# Designing an antibody Fv against the RNA-binding protein KhpA

Target, bacterial KhpA: MKELVEKIVQALVDYPEEVRVREIEGPRTNIVEIRVSKPDIGKLIGRAGKNISALRIIVAGAGKGRRYMVEVVEEDRPLSQERQSQEDRNQETD

Starting Fv, numbered sequentially along each chain (H: marks heavy-chain residues, L: light-chain residues, and target residues have no prefix): VH: QVQLQQSGAELMKPGASVKISCKSTGYISPISFMEWIKQRPGHGLEWIGEINPGYGVTNYNEKFKGKATFTADTSSNTAYMQLSSLTFEDSAVYYCARDEGADLFGSLVYWGQGTSVTVSS VL: DIVMTQSPSSLSASLGGRVTITCKASQDVLRYVGWYQHRPGKGPRLLIHYASKLQPGIPSRFSGGGSGRDYSFNISNLEPEDIATYYCLQTVFDNTFGGGTKLEIK

Structure prediction before any mutation:
Amino acid sequence: MKELVEKIVQALVDYPEEVRVREIEGPRTNIVEIRVSKPDIGKLIGRAGKNISALRIIVAGAGKGRRYMVEVVEEDRPLSQERQSQEDRNQETD
Amino acid sequence: QVQLQQSGAELMKPGASVKISCKSTGYISPISFMEWIKQRPGHGLEWIGEINPGYGVTNYNEKFKGKATFTADTSSNTAYMQLSSLTFEDSAVYYCARDEGADLFGSLVYWGQGTSVTVSS
Amino acid sequence: DIVMTQSPSSLSASLGGRVTITCKASQDVLRYVGWYQHRPGKGPRLLIHYASKLQPGIPSRFSGGGSGRDYSFNISNLEPEDIATYYCLQTVFDNTFGGGTKLEIK
Repeated sequence: MKELVEKIVQALVDYPEEVRVREIEGPRTNIVEIRVSKPDIGKLIGRAGKNISALRIIVAGAGKGRRYMVEVVEEDRPLSQERQSQEDRNQETD
Repeated sequence: QVQLQQSGAELMKPGASVKISCKSTGYISPISFMEWIKQRPGHGLEWIGEINPGYGVTNYNEKFKGKATFTADTSSNTAYMQLSSLTFEDSAVYYCARDEGADLFGSLVYWGQGTSVTVSS
Repeated sequence: DIVMTQSPSSLSASLGGRVTITCKASQDVLRYVGWYQHRPGKGPRLLIHYASKLQPGIPSRFSGGGSGRDYSFNISNLEPEDIATYYCLQTVFDNTFGGGTKLEIK
């Protein structure tokens, strides 16, 4: 999933070299975190959120019944502030 | 516009099993999940679990593993929840609910009307 | 397992008034929080998704906010049809409802 999302996002943005995608596998939900340069956030989201909505649909379809959450994250914010508690519970796999 | 229609009220004896249906009509995203929720009288809402009807993938709240079983019939757009080994604590209203697809962050946009299950000796 | 601690458990307020309901998550839930209204004799209804996004057809006197672990829900200009129990729901890790807030209007 990570590589697919990377290629799609890189095609949408002006600074593809700054695209970072992380996939976190959980027991119920996989989370795809996407970071882009600040000028590119609008291109990733798209007008009225249409680009990010389409990406979510593609990821869900490619996920073959697994639940995926697609998150556009700010530069210095990880998916979870308390990764230790999640790792102690084995809810992340990356 | 999606509508969810649940099966009717059930009066059951302890130890029996019951199967609740939830039929979806209207456009349904092929990647949406059907959620099942319990509400006992005087209590709040409690998530039981979910099924992706297209792939048959299920996730259960640990509290309900062994109690609830989800199935789906894609040809009729109907999801089912079976409750086994009924006790008085299973007396509740049961809801089915569904999201609109991948872009609502798992929010439950569509709700069934509820199915009352009463377990009485 | 995620815990959603919803406060208060019950509320009494006047017509035209304002109320605030909070949910605190046991860990960061990334704004994947929805707010639901459950009126007596009706099924639950989604009001707000992604912490702050108002559903189509829901009056703007309903609002939500927050991030991380701390989420809030507000009703302004209270009307008689607002008599209900309100729930938060987090949907990122599993589906966990808050304990609910029963709103009465005096």

All structures and binding outcomes here are predicted by computation, and none comes from an experiment.

## Round 1

What happens when the starting design receives H:Phe33→Tyr and H:Gly106→Pro?

Prediction: The modelled interaction gets weaker. In CDR-H1, H:Tyr33 keeps the ring contact with Arg67 and adds a hydrogen bond to the Gly65 backbone. H:Pro106 in CDR-H3 only grazes Arg67, as glycine did. H:Leu104 gains contact with Arg56, but L:Tyr32 loses its hydrogen bond to Glu71. That loss, or strain from the proline, may outweigh the gains. The starting design remains the parent sequence, the best so far.

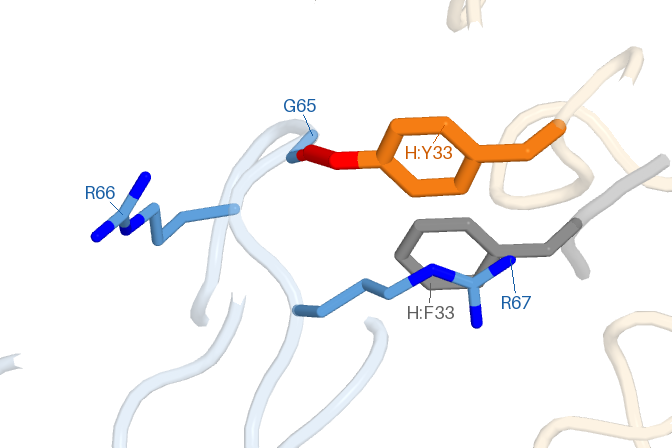
H:Phe33→Tyr near Gly65, Arg66 and Arg67, with the old side chain gray, the new one orange and target residues blue. Each close-up shows one of several predicted models, with close polar atoms joined by dashes; the text follows the consensus of the predictions, so the two can differ.

## Round 2

How does the design respond to H:Asp99→Asn and L:Tyr32→Met?

Prediction: The modelled interaction becomes much weaker, and the Fv cannot be placed reliably on the target. In the parent sequence, H:Asp99 of CDR-H3 forms a salt bridge with Arg67, while L:Tyr32 of CDR-L1 rests against Met69 and hydrogen-bonds to Glu71. Asparagine lacks the charge and methionine lacks the ring and hydroxyl, so either could be responsible. Neither is kept.

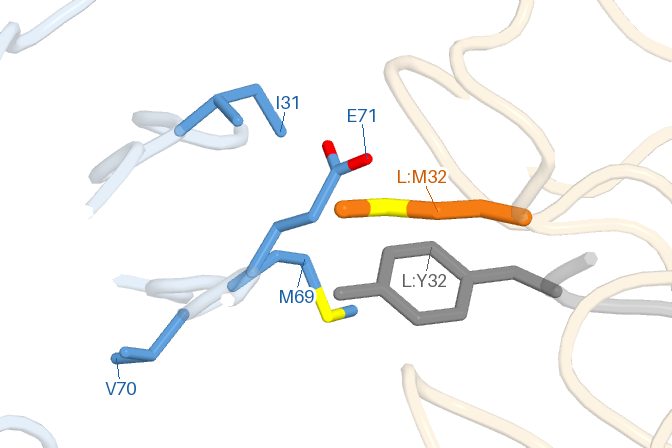
L:Tyr32→Met with target residues Ile31, Met69, Val70 and Glu71.

## Round 3

What is the effect of H:Tyr55→Arg with L:Asp28→Glu?

Prediction: This pair weakens the modelled interaction and is dropped. In CDR-H2, H:Arg55 lies against Lys64 and Gly65 as tyrosine did, but a flexible, positive side chain may suit a lysine's neighborhood less than a flat ring. At the edge of the interface, the CDR-L1 substitution merely trades a faint contact with Ser80 for one with Gln86.

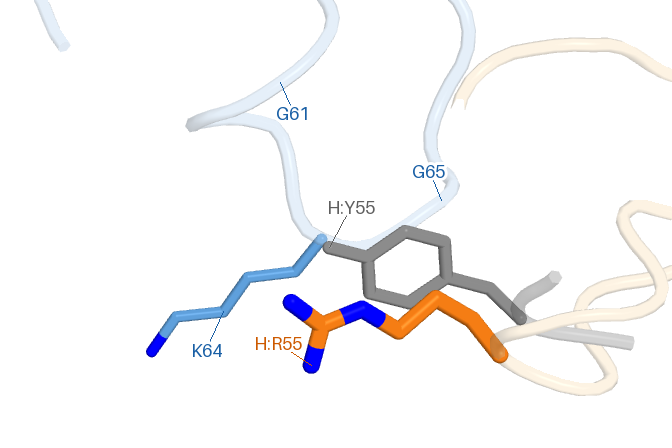
H:Tyr55→Arg beside Gly61, Lys64 and Gly65.

## Round 4

What comes of H:Tyr55→Phe and H:Ala102→Pro?

Prediction: The modelled interaction holds about steady. H:Phe55 still covers Lys64 and Gly65, suggesting that the hydroxyl is dispensable. H:Pro102 in CDR-H3 meets the helix residues Arg56 and Ile57, just as alanine did. The Fv moves somewhat, bringing L:Val92 against the target's Ile31, but the parent sequence stays as it is.

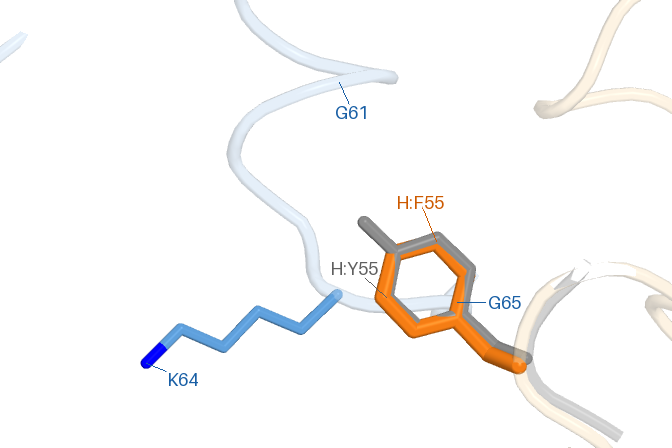
H:Tyr55→Phe alongside Gly61, Lys64 and Gly65.

## Round 5

How do H:Gly106→Glu, L:Phe93→Tyr and L:Asn95→Lys fare together?

Prediction: They leave the modelled interaction far weaker, with no dependable binding arrangement. Beforehand, L:Phe93 in CDR-L3 touches the target's Ile31 and L:Asn95 hydrogen-bonds to Arg28. A lysine there could repel the arginine, and glutamate may crowd a CDR-H3 position that had no side chain. These causes cannot be separated, and all three substitutions are discarded.

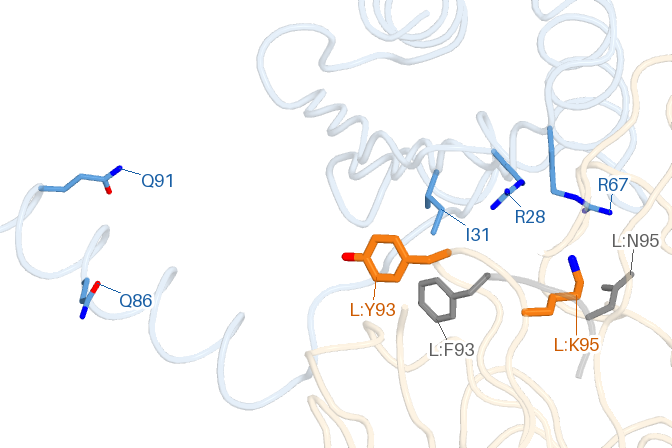
L:Phe93→Tyr and L:Asn95→Lys with target residues Arg28, Ile31, Arg67, Gln86 and Gln91.

## Round 6

What follows from H:Ala102→Pro, L:Thr91→Ser and L:Val92→Ile?

Prediction: The modelled interaction gets stronger, and all three enter the parent sequence. The two CDR-L3 positions previously only skimmed the target. With the Fv repositioned, the L:Ser91 backbone hydrogen-bonds to Arg28 and the L:Ile92 backbone to Thr29, while the larger isoleucine side chain reaches the target's hydrophobic Ile31 and Met69. H:Pro102 stays against Arg56 and Ile57. A closer CDR-L3 fit is a plausible explanation, though no substitution is tested alone.

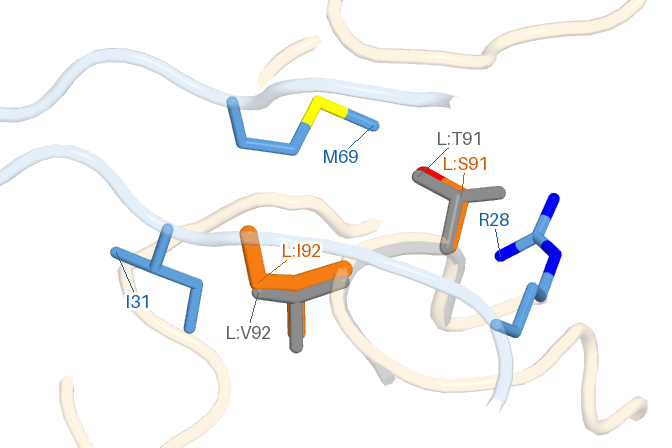
L:Val92→Ile and L:Thr91→Ser near the target's Arg28, Ile31 and Met69, with the old binder overlaid on the new pose.

## Round 7

What do H:Phe105→Tyr and L:Asn95→Leu do?

Prediction: The result is a weaker modelled interaction, so neither is retained. H:Phe105 in CDR-H3 now leans on Arg56 in the parent sequence, whereas tyrosine hardly reaches it. L:Leu95 is as loosely associated with Arg28 as asparagine has become. The Fv also moves and L:Ser91 loses its backbone bond to Arg28, so the cost may come from loosening contact with both arginines.

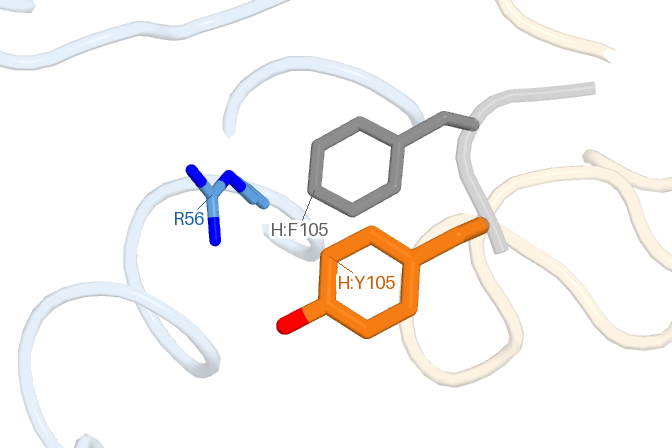
H:Phe105→Tyr next to Arg56.

## Round 8

Where do H:Phe33→Ile and H:Asp103→Glu lead?

Prediction: The modelled interaction weakens sharply, and the pair is set aside. H:Ile33 makes no lasting contact with the target, probably because a branched side chain cannot offer Arg67 the flat face of a ring. H:Glu103 in CDR-H3 keeps aspartate's hydrogen bond to Ser53 but fits less snugly. As the complex rearranges, H:Phe105 leaves Arg56 for Arg67 and Met69, and L:Tyr32 loses its bond to Glu71.

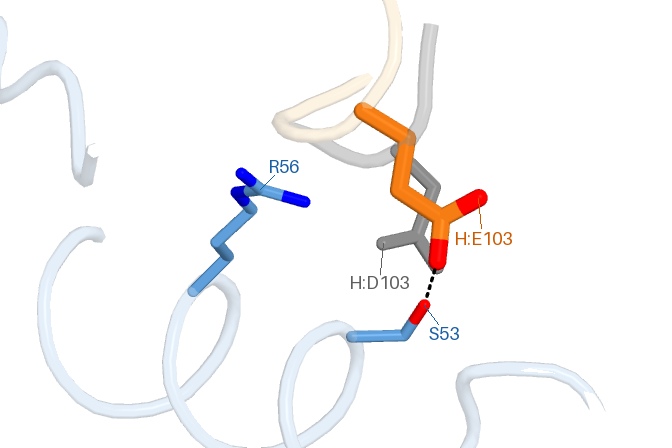
H:Asp103→Glu with Ser53 and Arg56.

## Round 9

What changes with H:Phe33→Tyr and L:Phe93→Tyr?

Prediction: The modelled interaction is essentially unchanged. H:Tyr33 stays against Arg67 and hydrogen-bonds to the backbones of Gly65 and Arg67. In the altered pose, however, L:Tyr93 gives up the backbone bonds that L:Phe93 makes to Arg28 and Thr29 in the parent sequence. Gain and loss may cancel, and neither substitution is carried forward.

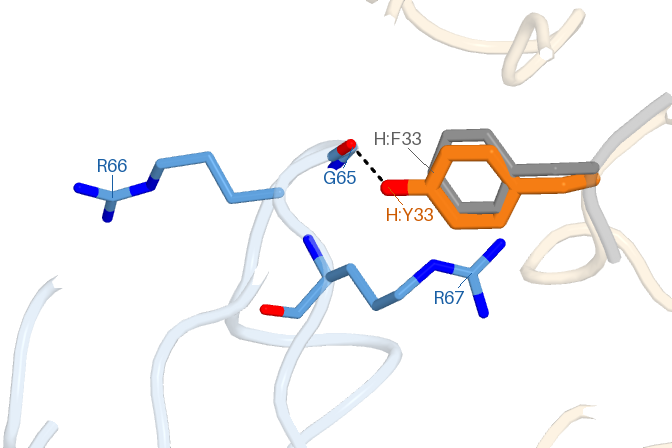
H:Phe33→Tyr beside Gly65, Arg66 and Arg67.

## Round 10

How does the Fv fare with H:Val109→Glu and L:Asn95→Ser?

Prediction: The modelled interaction strengthens, and both join the parent sequence. Small, polar L:Ser95 hydrogen-bonds to Arg28, which asparagine only brushed. The Fv resettles so that H:Glu35 gains a salt bridge to Arg28 and H:Pro102 reaches Ala60, although H:Asp103 sits less closely against Ser53 and L:Ser91 loses its backbone bond. Better pairing of Arg28 may explain the gain. H:Glu109 in CDR-H3, like the valine before it, makes no stable target contact, so any contribution would be indirect.

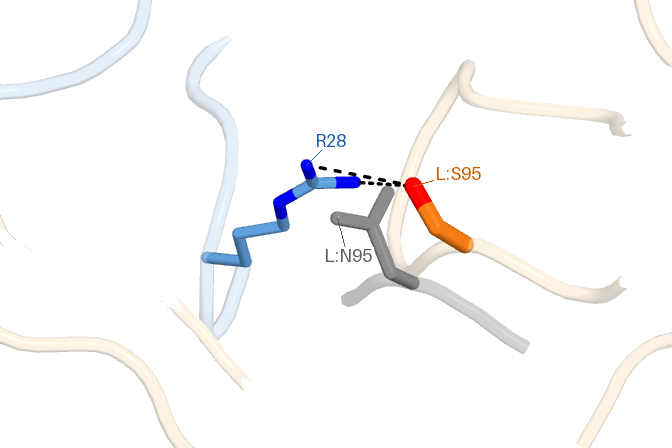
L:Asn95→Ser next to Arg28.

## Round 11

What results from H:Asp99→Tyr, L:Tyr32→Gly and L:Ser91→Arg?

Prediction: A far weaker modelled interaction results, and none is kept. H:Tyr99 touches Arg67 but cannot form a salt bridge, L:Gly32 gives up Met69 and Glu71, and L:Arg91 puts positive charge near Arg67. The Fv moves, H:Glu35 and H:Glu50 lose their salt bridges to Arg28, and H:Pro102 leaves Ala60. A new backbone bond from H:Tyr60 to Arg28 apparently cannot make up for so much disruption.

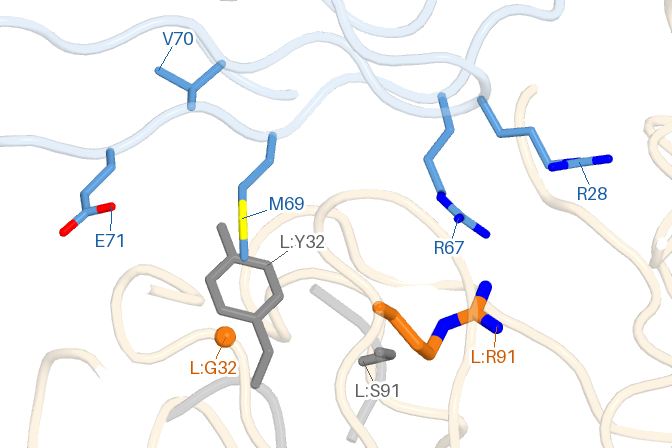
L:Tyr32→Gly and L:Ser91→Arg with Arg28, Arg67, Met69, Val70 and Glu71.

## Round 12

What is the outcome of H:Phe105→Trp with L:Ser95→Gly?

Prediction: The modelled interaction gets weaker, leaving the parent sequence in place. The bulkier H:Trp105 lies against Met69 instead of Arg56, and L:Gly95 has no hydroxyl to offer Arg28. L:Ser91 recovers its backbone bond to Arg28, but this seems insufficient to replace the lost side-chain contacts.

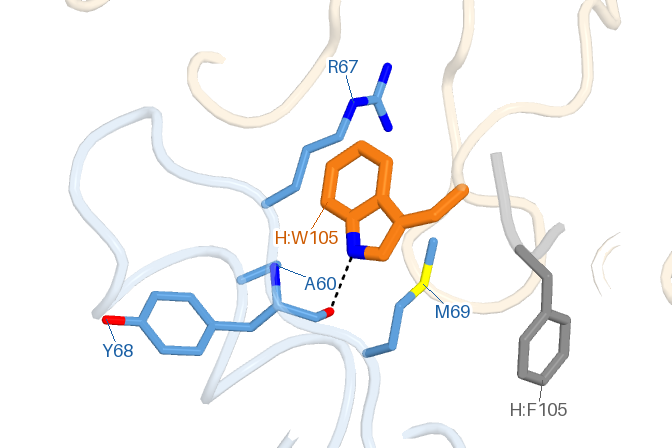
H:Phe105→Trp near Ala60, Arg67, Tyr68 and Met69, with the old binder superimposed on the new pose.

## Round 13

How do H:Tyr55→Glu and H:Asp99→Gly affect the complex?

Prediction: Together they weaken the modelled interaction, and both are dropped. H:Glu55 remains against Lys64 and Gly65 without gaining a salt bridge to the lysine. H:Gly99 loses the salt bridge to Arg67, and the accompanying movement costs H:Asp103 its hydrogen bond to Ser53. An acid at H:55 does not appear to substitute for one at H:99.

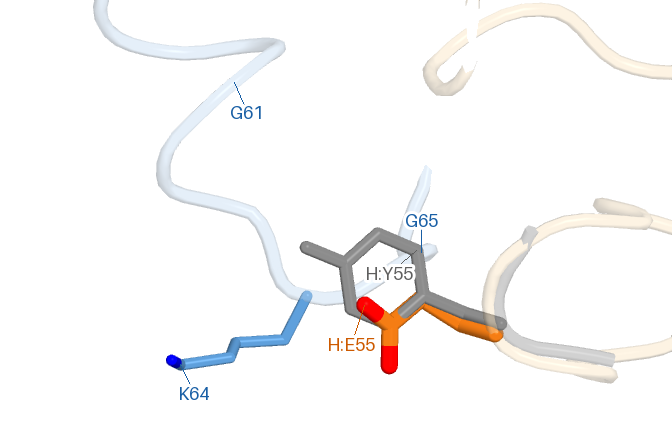
H:Tyr55→Glu near Gly61, Lys64 and Gly65.

## Round 14

What happens with H:Asn59→Asp and H:Phe105→Glu?

Prediction: The modelled interaction becomes much weaker, so the pair is not adopted. Both add acids near arginines, yet neither gains a salt bridge. H:Asp59 in CDR-H2 simply touches Arg28, as asparagine did. H:Glu105 leaves Arg56 for hydrophobic Met69, probably a poor partner for a charge, and H:Pro102 loses Ala60.

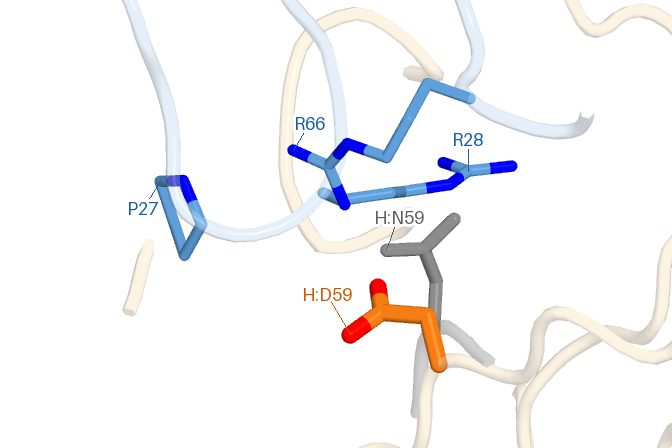
H:Asn59→Asp with Pro27, Arg28 and Arg66.

## Round 15

What do H:Phe33→Tyr, H:Val57→Ser and H:Asp103→Glu do in combination?

Prediction: The modelled interaction stays about level, and the parent sequence is unchanged. H:Tyr33 keeps its Arg67 contact, and both it and H:Ser57 in CDR-H2 hydrogen-bond to the Gly65 backbone. However, H:Val57 and H:Asn52 had been nestled against that glycine, and this packing is lost. H:Glu103 trades the Ser53 bond for contact with Ile57. New hydrogen bonds may only repay the contacts and bound water they displace.

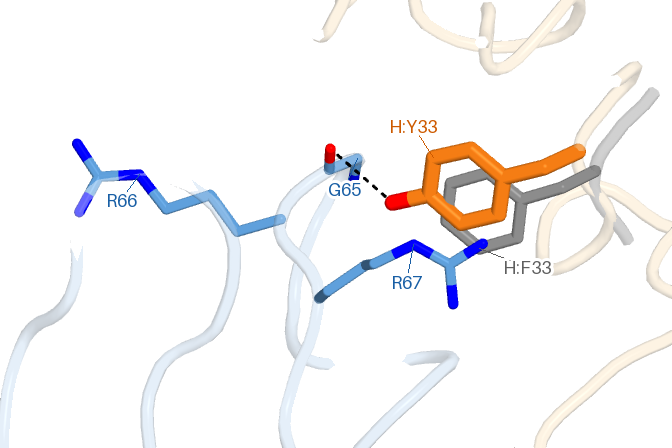
H:Phe33→Tyr alongside Gly65, Arg66 and Arg67.

## Round 16

What is the effect of L:Asp28→Asn and L:Phe93→Gly?

Prediction: The modelled interaction grows stronger, and both pass into the parent sequence. L:Gly93 keeps the backbone hydrogen bond to Arg28, which needs no ring. L:Asn28 only skims Glu82, while H:Asp103 loses its Ser53 bond as the Fv adjusts. The contacts do not explain the gain. Removing a negative charge near Glu82 or giving CDR-L3 more freedom might help.

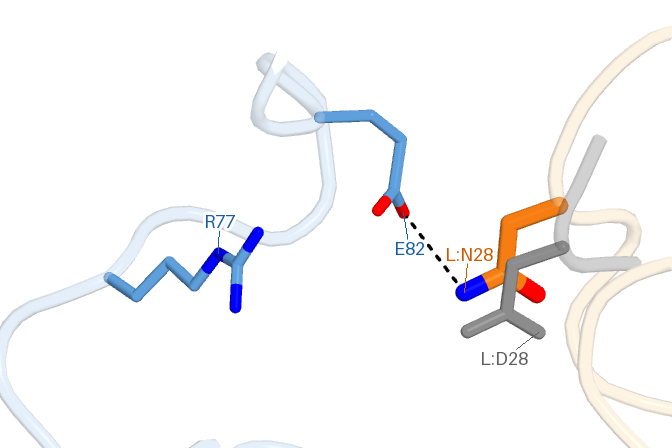
L:Asp28→Asn near Arg77 and Glu82.

## Round 17

What comes of H:Ile31→Leu, H:Pro102→Ala and L:Gly93→Met?

Prediction: The modelled interaction gets far weaker, and none is retained. H:Leu31 in CDR-H1 still meets Ala60, and L:Met93 keeps the backbone bond to Arg28. H:Ala102, however, touches only Ile57, where proline also covered Arg56 and Ala60. In the rearranged complex, H:Asp103 settles against Ser53 and H:Phe105 leaves Arg56 for Thr29 and Arg67. A looser hold on the helix is a possible cause, though the three effects cannot be separated.

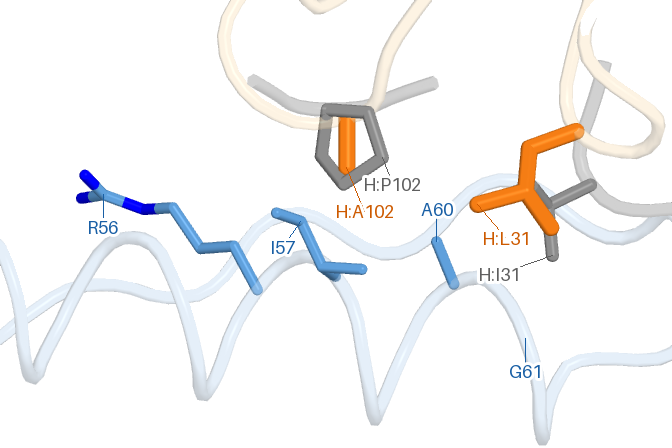
H:Pro102→Ala and H:Ile31→Leu with Arg56, Ile57, Ala60 and Gly61.

## The resulting design

The best design is the one from round 16: VH: QVQLQQSGAELMKPGASVKISCKSTGYISPISFMEWIKQRPGHGLEWIGEINPGYGVTNYNEKFKGKATFTADTSSNTAYMQLSSLTFEDSAVYYCARDEGPDLFGSLEYWGQGTSVTVSS VL: DIVMTQSPSSLSASLGGRVTITCKASQNVLRYVGWYQHRPGKGPRLLIHYASKLQPGIPSRFSGGGSGRDYSFNISNLEPEDIATYYCLQSIGDSTFGGGTKLEIK

It carries H:Ala102→Pro, H:Val109→Glu, L:Asp28→Asn, L:Thr91→Ser, L:Val92→Ile, L:Phe93→Gly and L:Asn95→Ser. Its modelled interaction is far stronger than that of the starting design, and its interface is predicted with confidence.

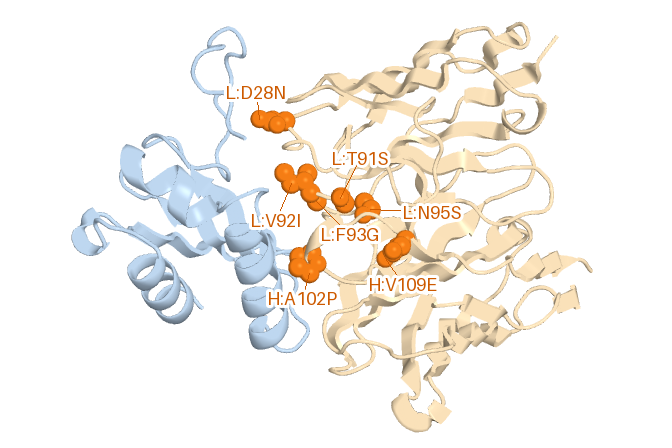
The whole final complex, with the target pale blue, the binder pale orange and side chains that differ from the start shown as orange spheres.

## What does KhpA want from a binder?

Because the substitutions came in groups, these preferences are inferences. The predictions favor acidic and polar partners for two loop arginines. Arg67 pairs with H:Glu35, H:Glu50 and H:Asp99 and lies against an aromatic ring at H:33, where tyrosine shows no clear advantage over phenylalanine. Arg28 shares H:Glu35 and H:Glu50, touches H:Trp47 and H:Asn59, and hydrogen-bonds to L:Ser95 and the L:Gly93 backbone.

Elsewhere they favor mostly rings and hydrophobic side chains. H:Pro102, H:Phe105 and H:Ile31 cover the helix at Arg56, Ile57 and Ala60. A ring at H:55 suits Lys64 and Gly65, with H:Asn52 and H:Val57 also against the glycine. On the strand, L:Ile92 and L:Tyr32 meet Met69, and the tyrosine hydrogen-bonds to Glu71.

The predictions argue against replacing H:Asp99, L:Tyr32 or H:Phe105, removing the ring at H:33 or H:55, and placing positive charge at L:91 or L:95 near the arginines. They favor keeping the acids that already form salt bridges over adding others simply because the target site is basic.